# Designing a minibinder against a DUF4314 domain-containing protein

The target is a DUF4314 domain-containing protein from a Rhodocyclaceae bacterium: MTDRAVDTRGHAVAVGDRIRILDITPDPDMDEDELEMVRFMIGSECEVDRIDEGGLVWVSMWWSCGDGTATSCAGLSSGQFERV

Our starting binder is: SMVEEAIERMREYLESLKEKGRIDERFAKILLGILDELEKEESISERGARFIYLATKQPLKRYIKENGKKGLSEEDKKEILDMLKEVLERLVNQ

Predicted complex (target, then binder):
């Protein structure tokens, strides 16, 4: 399953590959703060964390801060990212 | 510098919240750690500043939700974010 995902141009991607987010489908229940983060994430370059059983490519953005890490995650379908 | 002054003011506020028990030691360490990393920067991009602001807002919101009114208030959150915004704006313009 980890090598079955393809980007918007049909290029294969695997865990650890770098991609650019082209779009994110917002959850209908998202509040304004969550939507603001979604809008920020579109256009960003990220590393593939995992590919789930449904074929979604999961990415996260993170920032190191002291002992912890702040993260935001998104699940992307083939038309929503491109391999970089 | 004006960035260092803004960071110190925010640090003092966070230490006061910790002393008053409004934030726990672990969460205070996370927030103070953000300031420690920002103190190392000579400048940051507008995009980086926006990410840091948004990435800090989410844990503050979660902390308030999980700890109730005895912990961090919405007003404390607003003040923290206002101070952070000032630090970030100064770093962008530095």
């Amino acid at each position: 399953m980890t090598d079955r995902a393809v980007d918007t141009r049909g290029h294969a991607v695997a865990v650890g590959d770098r991609i650019r987010i082209l779009d994110i489908t917002p959850d209908p229940d998202m509040d304004e703060d969550e939507l603001e983060m979604v809008r920020f994430m579109i256009g960003s370059e990220c590393e593939v964390d995992r590919i789930d059983e449904g074929g979604l490519v999961w990415v996260s953005m993170w920032w190191s801060c002291g002992d912890g890490t702040a993260t935001s995650c998104a699940g992307l379908s083939s038309g929503q990212f491109e391999r970089v | 510098s004006m960035v260092e002054e803004a960071i110190e003011r925010m640090r003092e506020y966070l230490e006061s919240l910790k002393e008053k028990g409004r934030i726990d030691e672990r969460f205070a360490k996370i927030l103070l750690g953000i300031l420690d990393e920002l103190e190392k920067e000579e400048s940051i991009s507008e995009r980086g500043a926006r990410f840091i602001y948004l990435a800090t807002k989410q844990p503050l919101k979660r902390y308030i939700k999980e700890n109730g009114k005895k912990g961090l208030s919405e007003e404390d959150k607003k003040e923290i974010l206002d101070m952070l915004k000032e630090v970030l704006e100064r770093l962008v313009n530095q």

Every structure here, and every call on whether a change strengthens, weakens or preserves binding, is computed rather than measured.

1. We begin with Phe51Leu+Lys77Arg. The parent, meaning our best binder so far, has no reliable placement on the target, so the old contacts are unknown. This pair probably impairs binding. The mutant cannot be placed either, which leaves the loss unexplained, and we keep the parent.

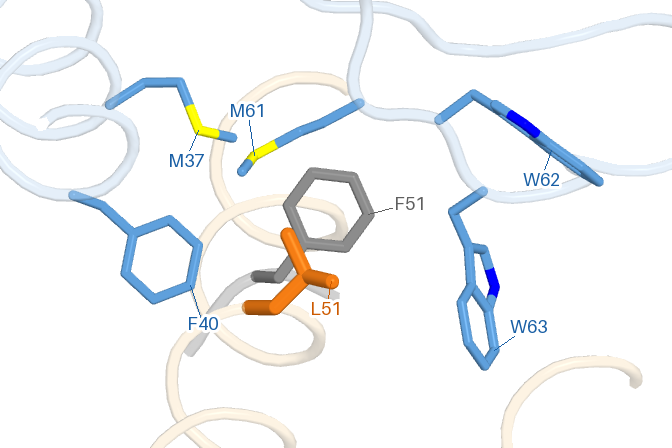
Phe51Leu near target Met37, Phe40 and Trp63, with the old side chain gray, the new one orange and target residues blue. Only one of the repeated predictions is pictured each time, with dashes for its possible hydrogen bonds; the description keeps to bonds found in a majority of the models.

2. Next comes Ala28Ser+Pro59Met, in binder helices 2 and 3, again with unknown starting contacts. Here's my read: probably a gain in affinity. The binder now docks convincingly, with Met59 against target Ala70 and Ser28 making no lasting contact. Removing a proline may steady helix 3, though neither change is tested alone. This becomes the parent.

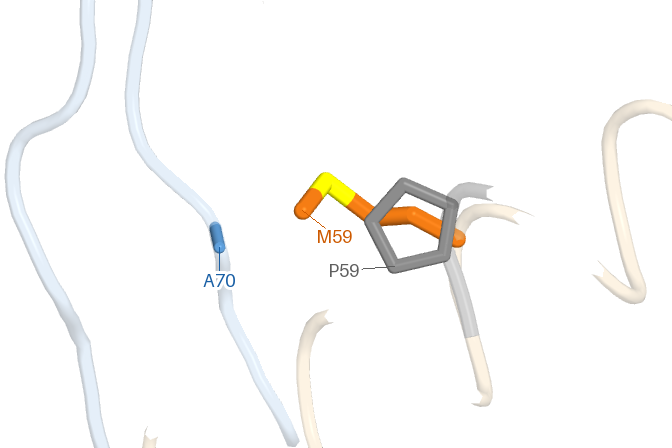
Pro59Met beside target Ala70.

3. Glu37Gln+Phe51Tyr replaces a glutamate touching target Trp63 and a phenylalanine nestled among target Met37, Phe40, Met61, Trp62 and Trp63. In the model, the pair seems unfavorable to binding. Docking becomes uncertain, perhaps because that greasy pocket poorly accommodates a hydroxyl.

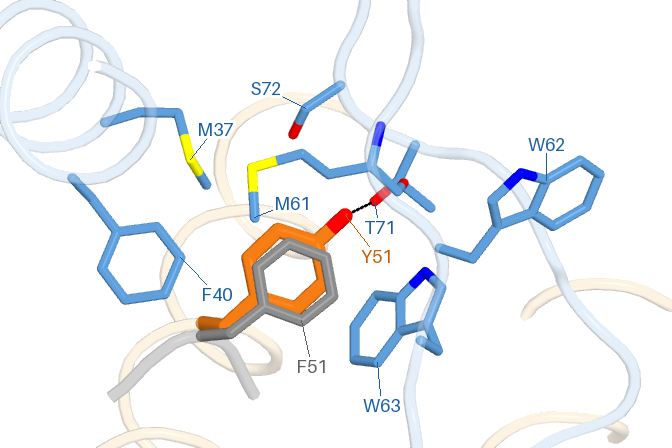
Phe51Tyr among target Met37, Phe40, Trp63 and Ser72.

4. In Arg50Tyr+Lys57Glu, the old arginine rests on target Phe40, and the lysine forms salt bridges with target Asp33 and Glu36. The predicted verdict: strongly destabilizing for binding. No dependable complex emerges. I suspect repulsion between the new glutamate and those acids.

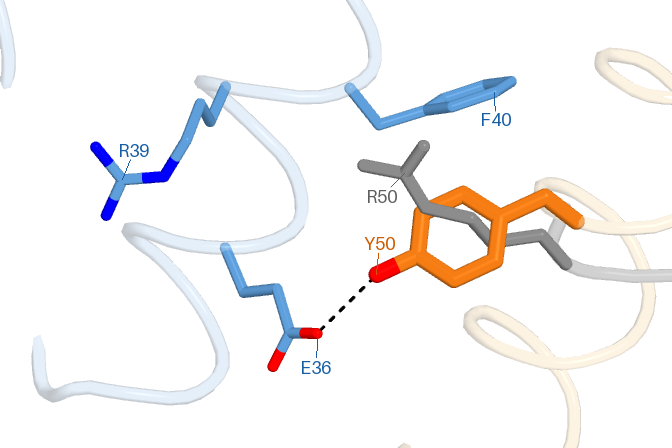
Arg50Tyr near target Glu36, Arg39 and Phe40.

5. Leu54Ala+Lys57Arg alters that same lysine and a leucine lying against target Glu36, Met37 and Phe40. Introduced into this binder, it is a major predicted setback for binding. The mutant has no clear placement. Arginine keeps the charge, so lost leucine packing is a plausible cause, although arginine's shape could also matter.

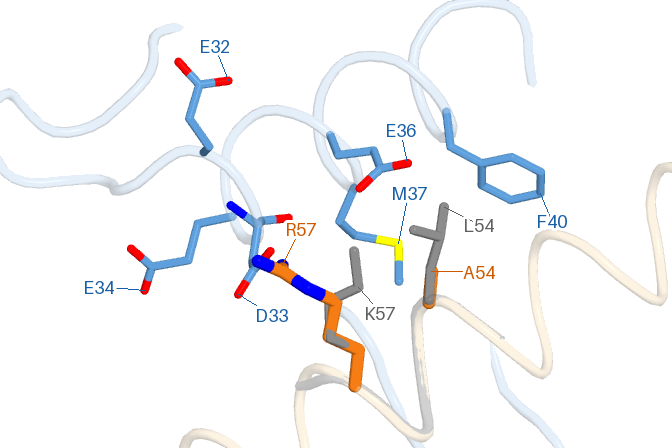
Leu54Ala+Lys57Arg laid onto the parent's pose, near target Asp33, Glu36, Met37 and Phe40.

6. Arg50Phe+Lys57Tyr revisits the arginine on target Phe40 and the lysine bridging target Asp33 and Glu36. It probably impairs binding severely. Docking is again unresolved; tyrosine cannot make those salt bridges, which may explain it.

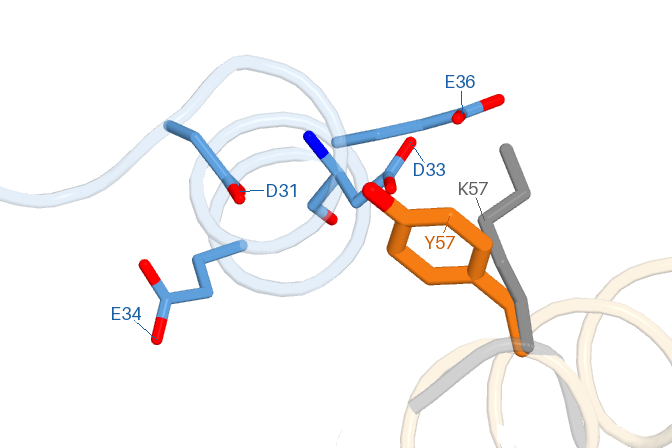
Lys57Tyr laid onto the parent's pose, near target Asp33 and Glu36.

7. Now take Gly33Thr+Arg47Trp. The glycine grazes target Cys65 and Gly66, while the arginine leans on target Phe40 and hydrogen-bonds to its backbone and to target Ser44. My read is probably a large loss in affinity. The model finds no convincing fit, possibly because tryptophan cannot reproduce those bonds, or because threonine crowds the target.

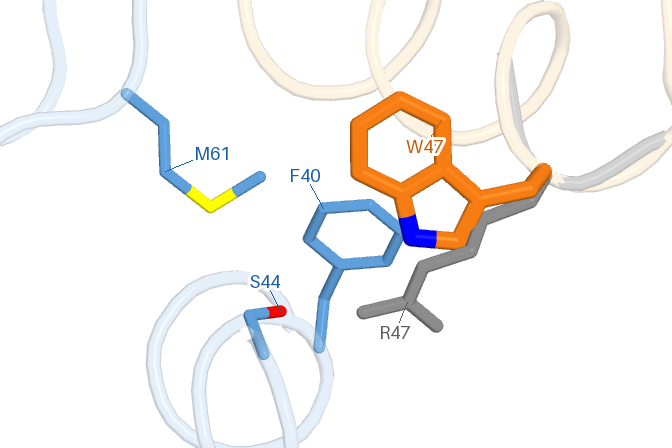
Arg47Trp laid onto the parent's pose, near target Phe40, Ser44 and Met61.

8. Ile52Phe+Met59Arg changes residues that touch target Trp63 and Ala70, respectively. Placed in the parent, it is predicted to be unfavorable to binding. The placement turns unreliable. Extra bulk at one nonpolar contact, or charge at the other, could be responsible.

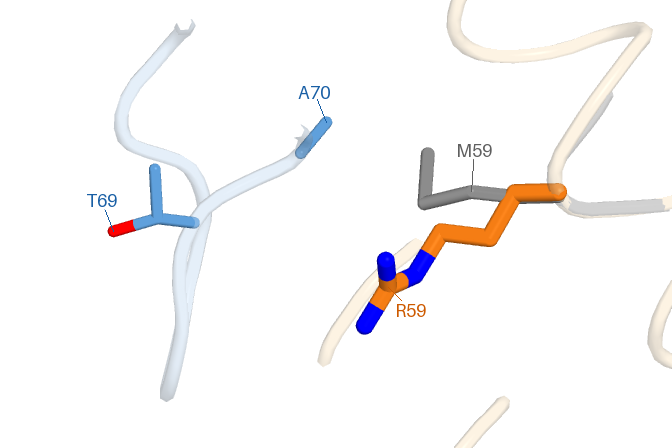
Met59Arg laid onto the parent's pose, near target Thr69 and Ala70.

9. With Ala55Thr+Arg62Asp, the old alanine only brushes target Met37 and Ala70, and the arginine has no regular partner. The computed verdict: strongly stabilizing for binding. Thr55 hydrogen-bonds to target Trp63 and sits against Ala70. Binder Glu37 shifts from target Trp63 to Cys65 and Gly66, binder Ile34 leaves Cys65, and binder Lys61 gains a salt bridge to target Asp33. Threonine plausibly fills a gap while satisfying a polar group, though Asp62 may help indirectly. We carry both forward.

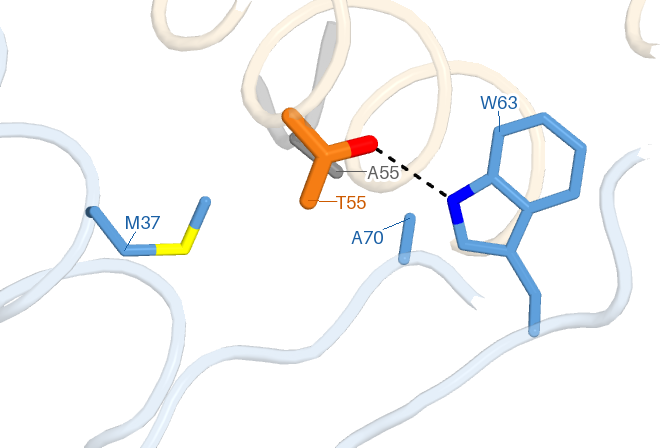
Ala55Thr among target Met37, Trp63 and Ala70.

10. Met59Tyr+Lys77His replaces the methionine on target Ala70 and a lysine with no stable contact in this parent. The expected result is a major setback for binding. Neither new residue engages the target, and binder Lys57 loses its bridge to target Glu36, although binder Ile34 regains target Cys65. Flexible methionine may fit where a rigid ring cannot.

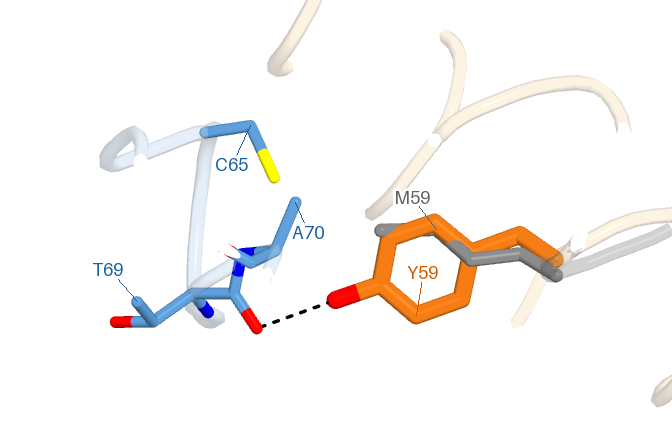
Met59Tyr near target Cys65, Thr69 and Ala70.

11. In helix 2, Gly33Tyr+Ile34Ser changes the glycine skimming target Cys65 and Gly66 and the isoleucine on target Trp63. This probably impairs binding greatly. Tyr33 now presses on Cys65 and Gly66, and Ser34 still reaches Trp63, but binder Glu37 loses Cys65. The tyrosine may displace it, and serine offers tryptophan little nonpolar surface.

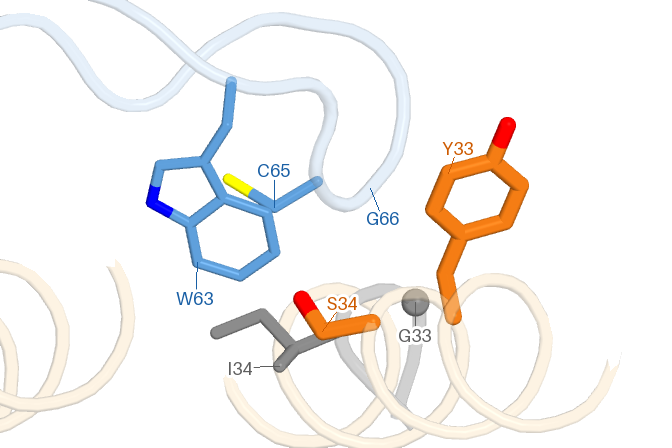
Gly33Tyr+Ile34Ser beside target Trp63, Cys65 and Gly66.

12. Glu37Arg+Ile52Val alters the glutamate against target Cys65 and Gly66 and another isoleucine on target Trp63. I read this as probably a steep loss in affinity. Arg37 moves to Trp63 and hydrogen-bonds to the backbone of target Ser64, Val52 keeps Trp63, and binder Ile34 picks up Cys65. Those additions apparently cannot offset losing the glutamate or shortening the isoleucine.

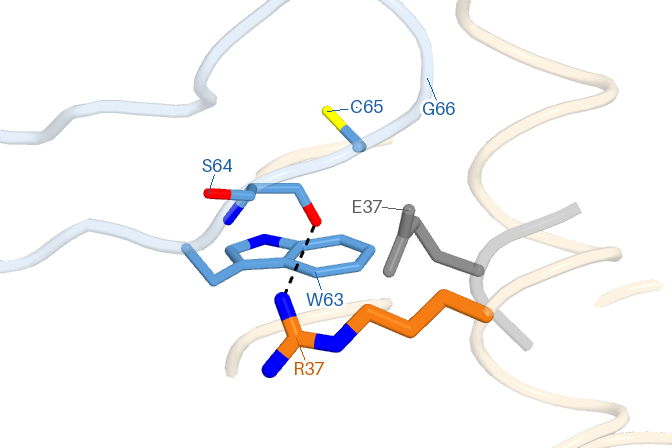
Glu37Arg near target Trp63, Ser64, Cys65 and Gly66.

13. Phe51Ile+Ile52Leu changes the ring in the target's hydrophobic pocket and its neighbor on target Trp63. As modelled, it seems highly unfavorable to binding. No trustworthy complex remains. Both replacements are hydrophobic, which suggests that shape matters too.

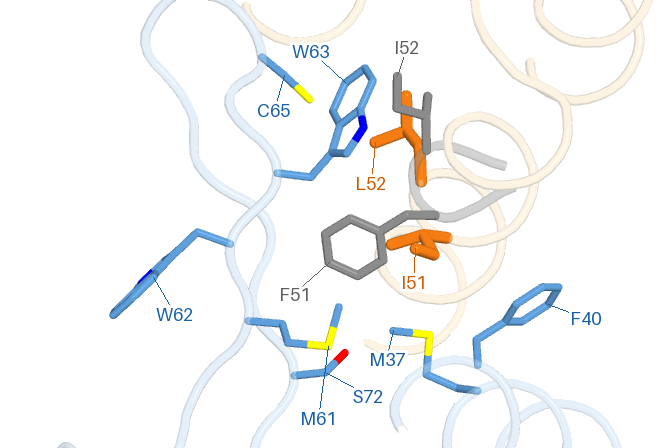
Phe51Ile+Ile52Leu among target Met37, Phe40, Met61 and Trp63.

14. Consider Arg50Thr+Gln58Leu. In this parent, the arginine touches target Phe40 and forms a salt bridge with Glu36; the glutamine scarcely reaches target Asp33 and Glu34. The predicted verdict: stabilizing for binding. Thr50 keeps Phe40 without the bridge, and Leu58 settles against target Asp33, Glu34 and Met37. Binder Thr55 gains Met37, while binder Lys61 trades its Asp33 bridge for packing against target Asp31 and Asp33. Closer packing along the target helix likely outweighs the lost charge pairs. This is our new parent.

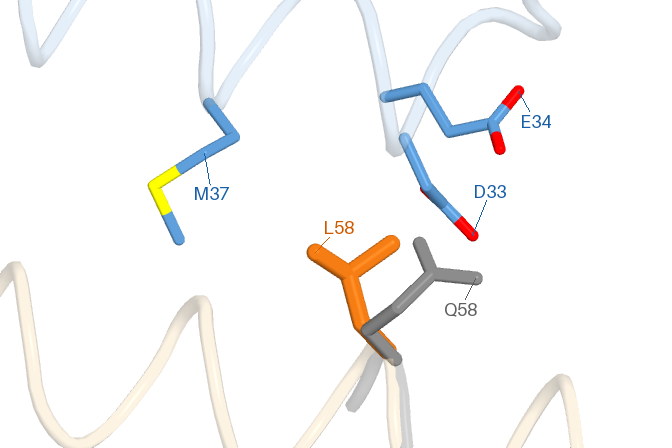
Gln58Leu beside target Asp33, Glu34 and Met37.

15. Arg47Leu+Phe51Val replaces the arginine bonded to target Phe40 and Ser44, and the pocket phenylalanine, which now also touches target Ser72. In this binder, it is a severe predicted setback for binding. Docking becomes doubtful, presumably because leucine's side chain cannot hydrogen-bond and valine underfills the pocket.

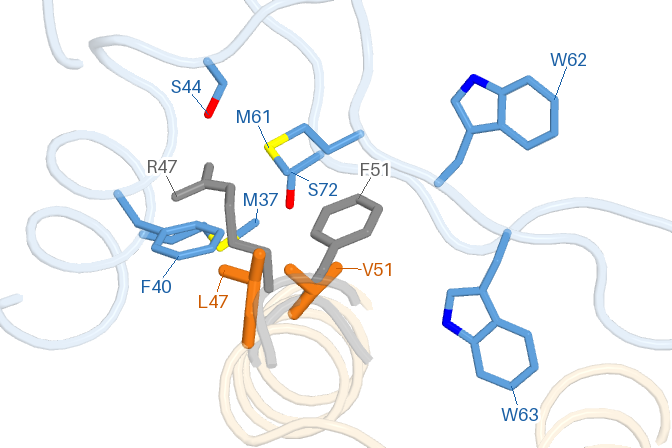
Arg47Leu+Phe51Val near target Phe40, Ser44, Trp63 and Ser72.

16. Ile34Val+Leu54Tyr changes the isoleucine on target Trp63 and the leucine on target Glu36, Met37 and Phe40. It probably weakens binding sharply. Yet both positions keep their partners, Val34 adds target Cys65, and binder Glu37 adds Trp63. The contacts don't explain this one.

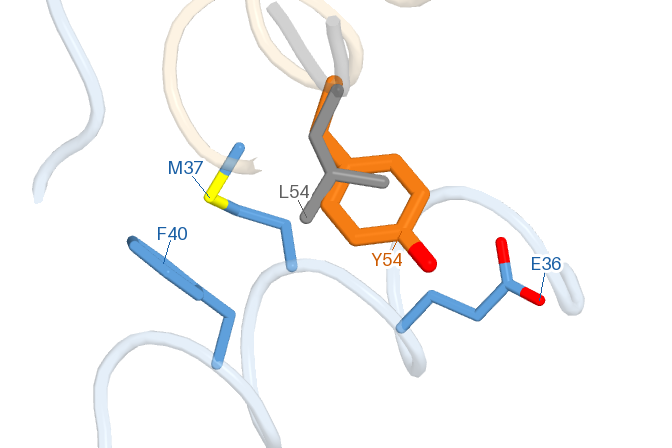
Leu54Tyr beside target Glu36, Met37 and Phe40.

17. Met10Ala+Ser45Asp involves binder helix 1 and a loop, at positions with no persistent target contact. Here's my read: probably no real difference in affinity. The replacements also stay clear of the target, which likely explains it. The parent stays.

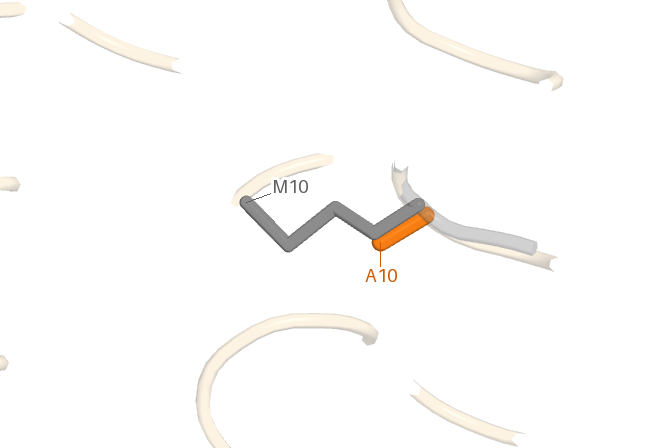
Met10Ala, with no target residue close enough to draw.

18. Glu37Lys+Ile52Val returns to the glutamate on target Cys65 and Gly66 and the isoleucine on target Trp63. In the parent, it seems very unfavorable to predicted binding. Both new residues touch Trp63, binder Ile34 gains Cys65, and binder Met59 loses target Ala70. As in mutant 12, a positive charge arrives together with valine, so we cannot separate their effects.

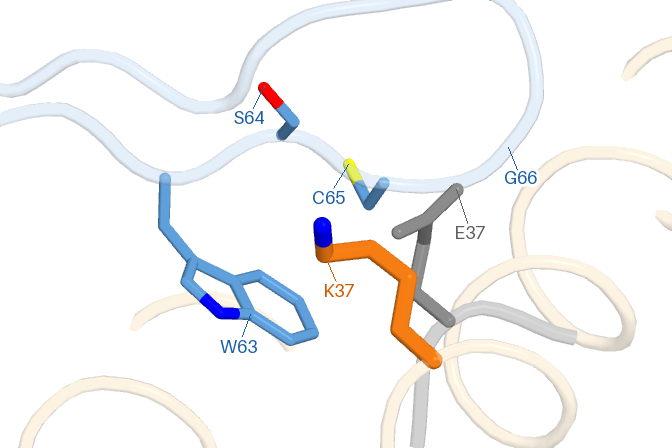
Glu37Lys near target Trp63, Ser64, Cys65 and Gly66.

19. Arg47Tyr+Leu54Val replaces the arginine bonded to target Phe40 and Ser44 and the leucine against target Glu36, Met37 and Phe40. The computed verdict: strongly destabilizing for binding. The mutant has no settled placement, plausibly reflecting lost hydrogen bonds, valine's shorter reach, or both.

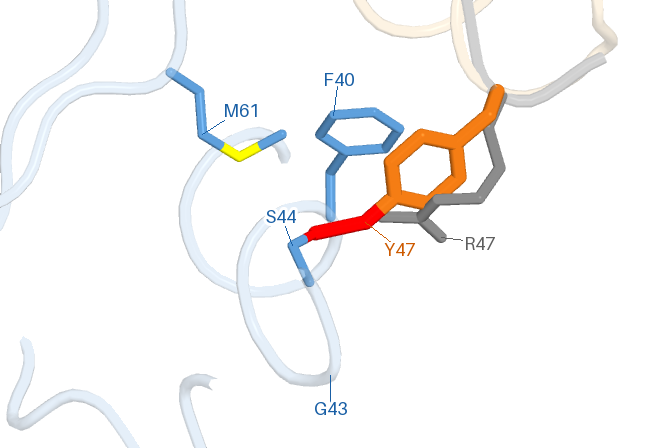
Arg47Tyr near target Phe40, Gly43, Ser44 and Met61.

The best design is mutant 14, carrying Ala28Ser+Arg50Thr+Ala55Thr+Gln58Leu+Pro59Met+Arg62Asp and predicted to bind far better than the start. Its sequence is: SMVEEAIERMREYLESLKEKGRIDERFSKILLGILDELEKEESISERGATFIYLTTKLMLKDYIKENGKKGLSEEDKKEILDMLKEVLERLVNQ

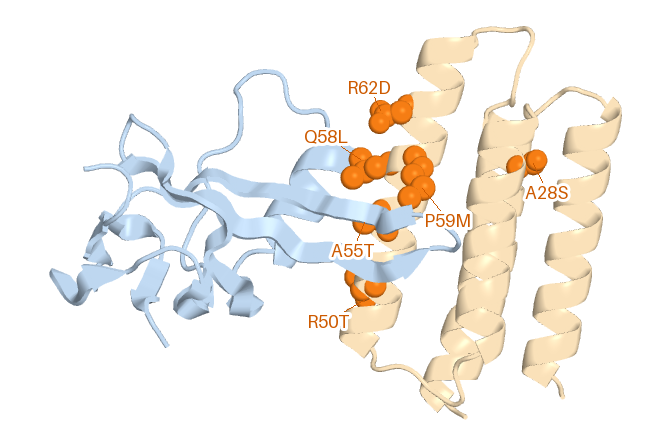
The final complex, with the target pale blue, the binder pale orange and side chains that differ from the start as orange spheres.

So what does this target want? Changes came in pairs, so preferences at single positions are inferences. The predictions favor an interface carried by binder helix 3. At its center, Phe51 fills the pocket lined by target Met37, Phe40 and Trp63, flanked by Ile52 on Trp63 and by Leu54 and Leu58 along the target helix. They favor a small hydrogen-bonding side chain, Thr55, facing target Trp63, and a flexible nonpolar one, Met59, on target Ala70.

Around that core, they favor binder Arg47 hydrogen-bonding to the target's Phe40 backbone and Ser44, and positive charge facing the target's acidic patch: binder Lys57 pairs with Asp33 and Glu36, and in the final model Lys61 pairs with Asp31 and Lys77 with Asp33. Binder position 50 can manage with threonine. From helix 2, Ile34 covers target Trp63 and Glu37 meets target Cys65 and Gly66.

The predictions argue against replacing binder Arg47, Phe51 or Lys57, reshaping Ile34, Ile52 or Leu54, enlarging Gly33, making position 37 positive, or putting proline, arginine or tyrosine at 59. They favor keeping those shapes and charges, even when a replacement offers extra contacts.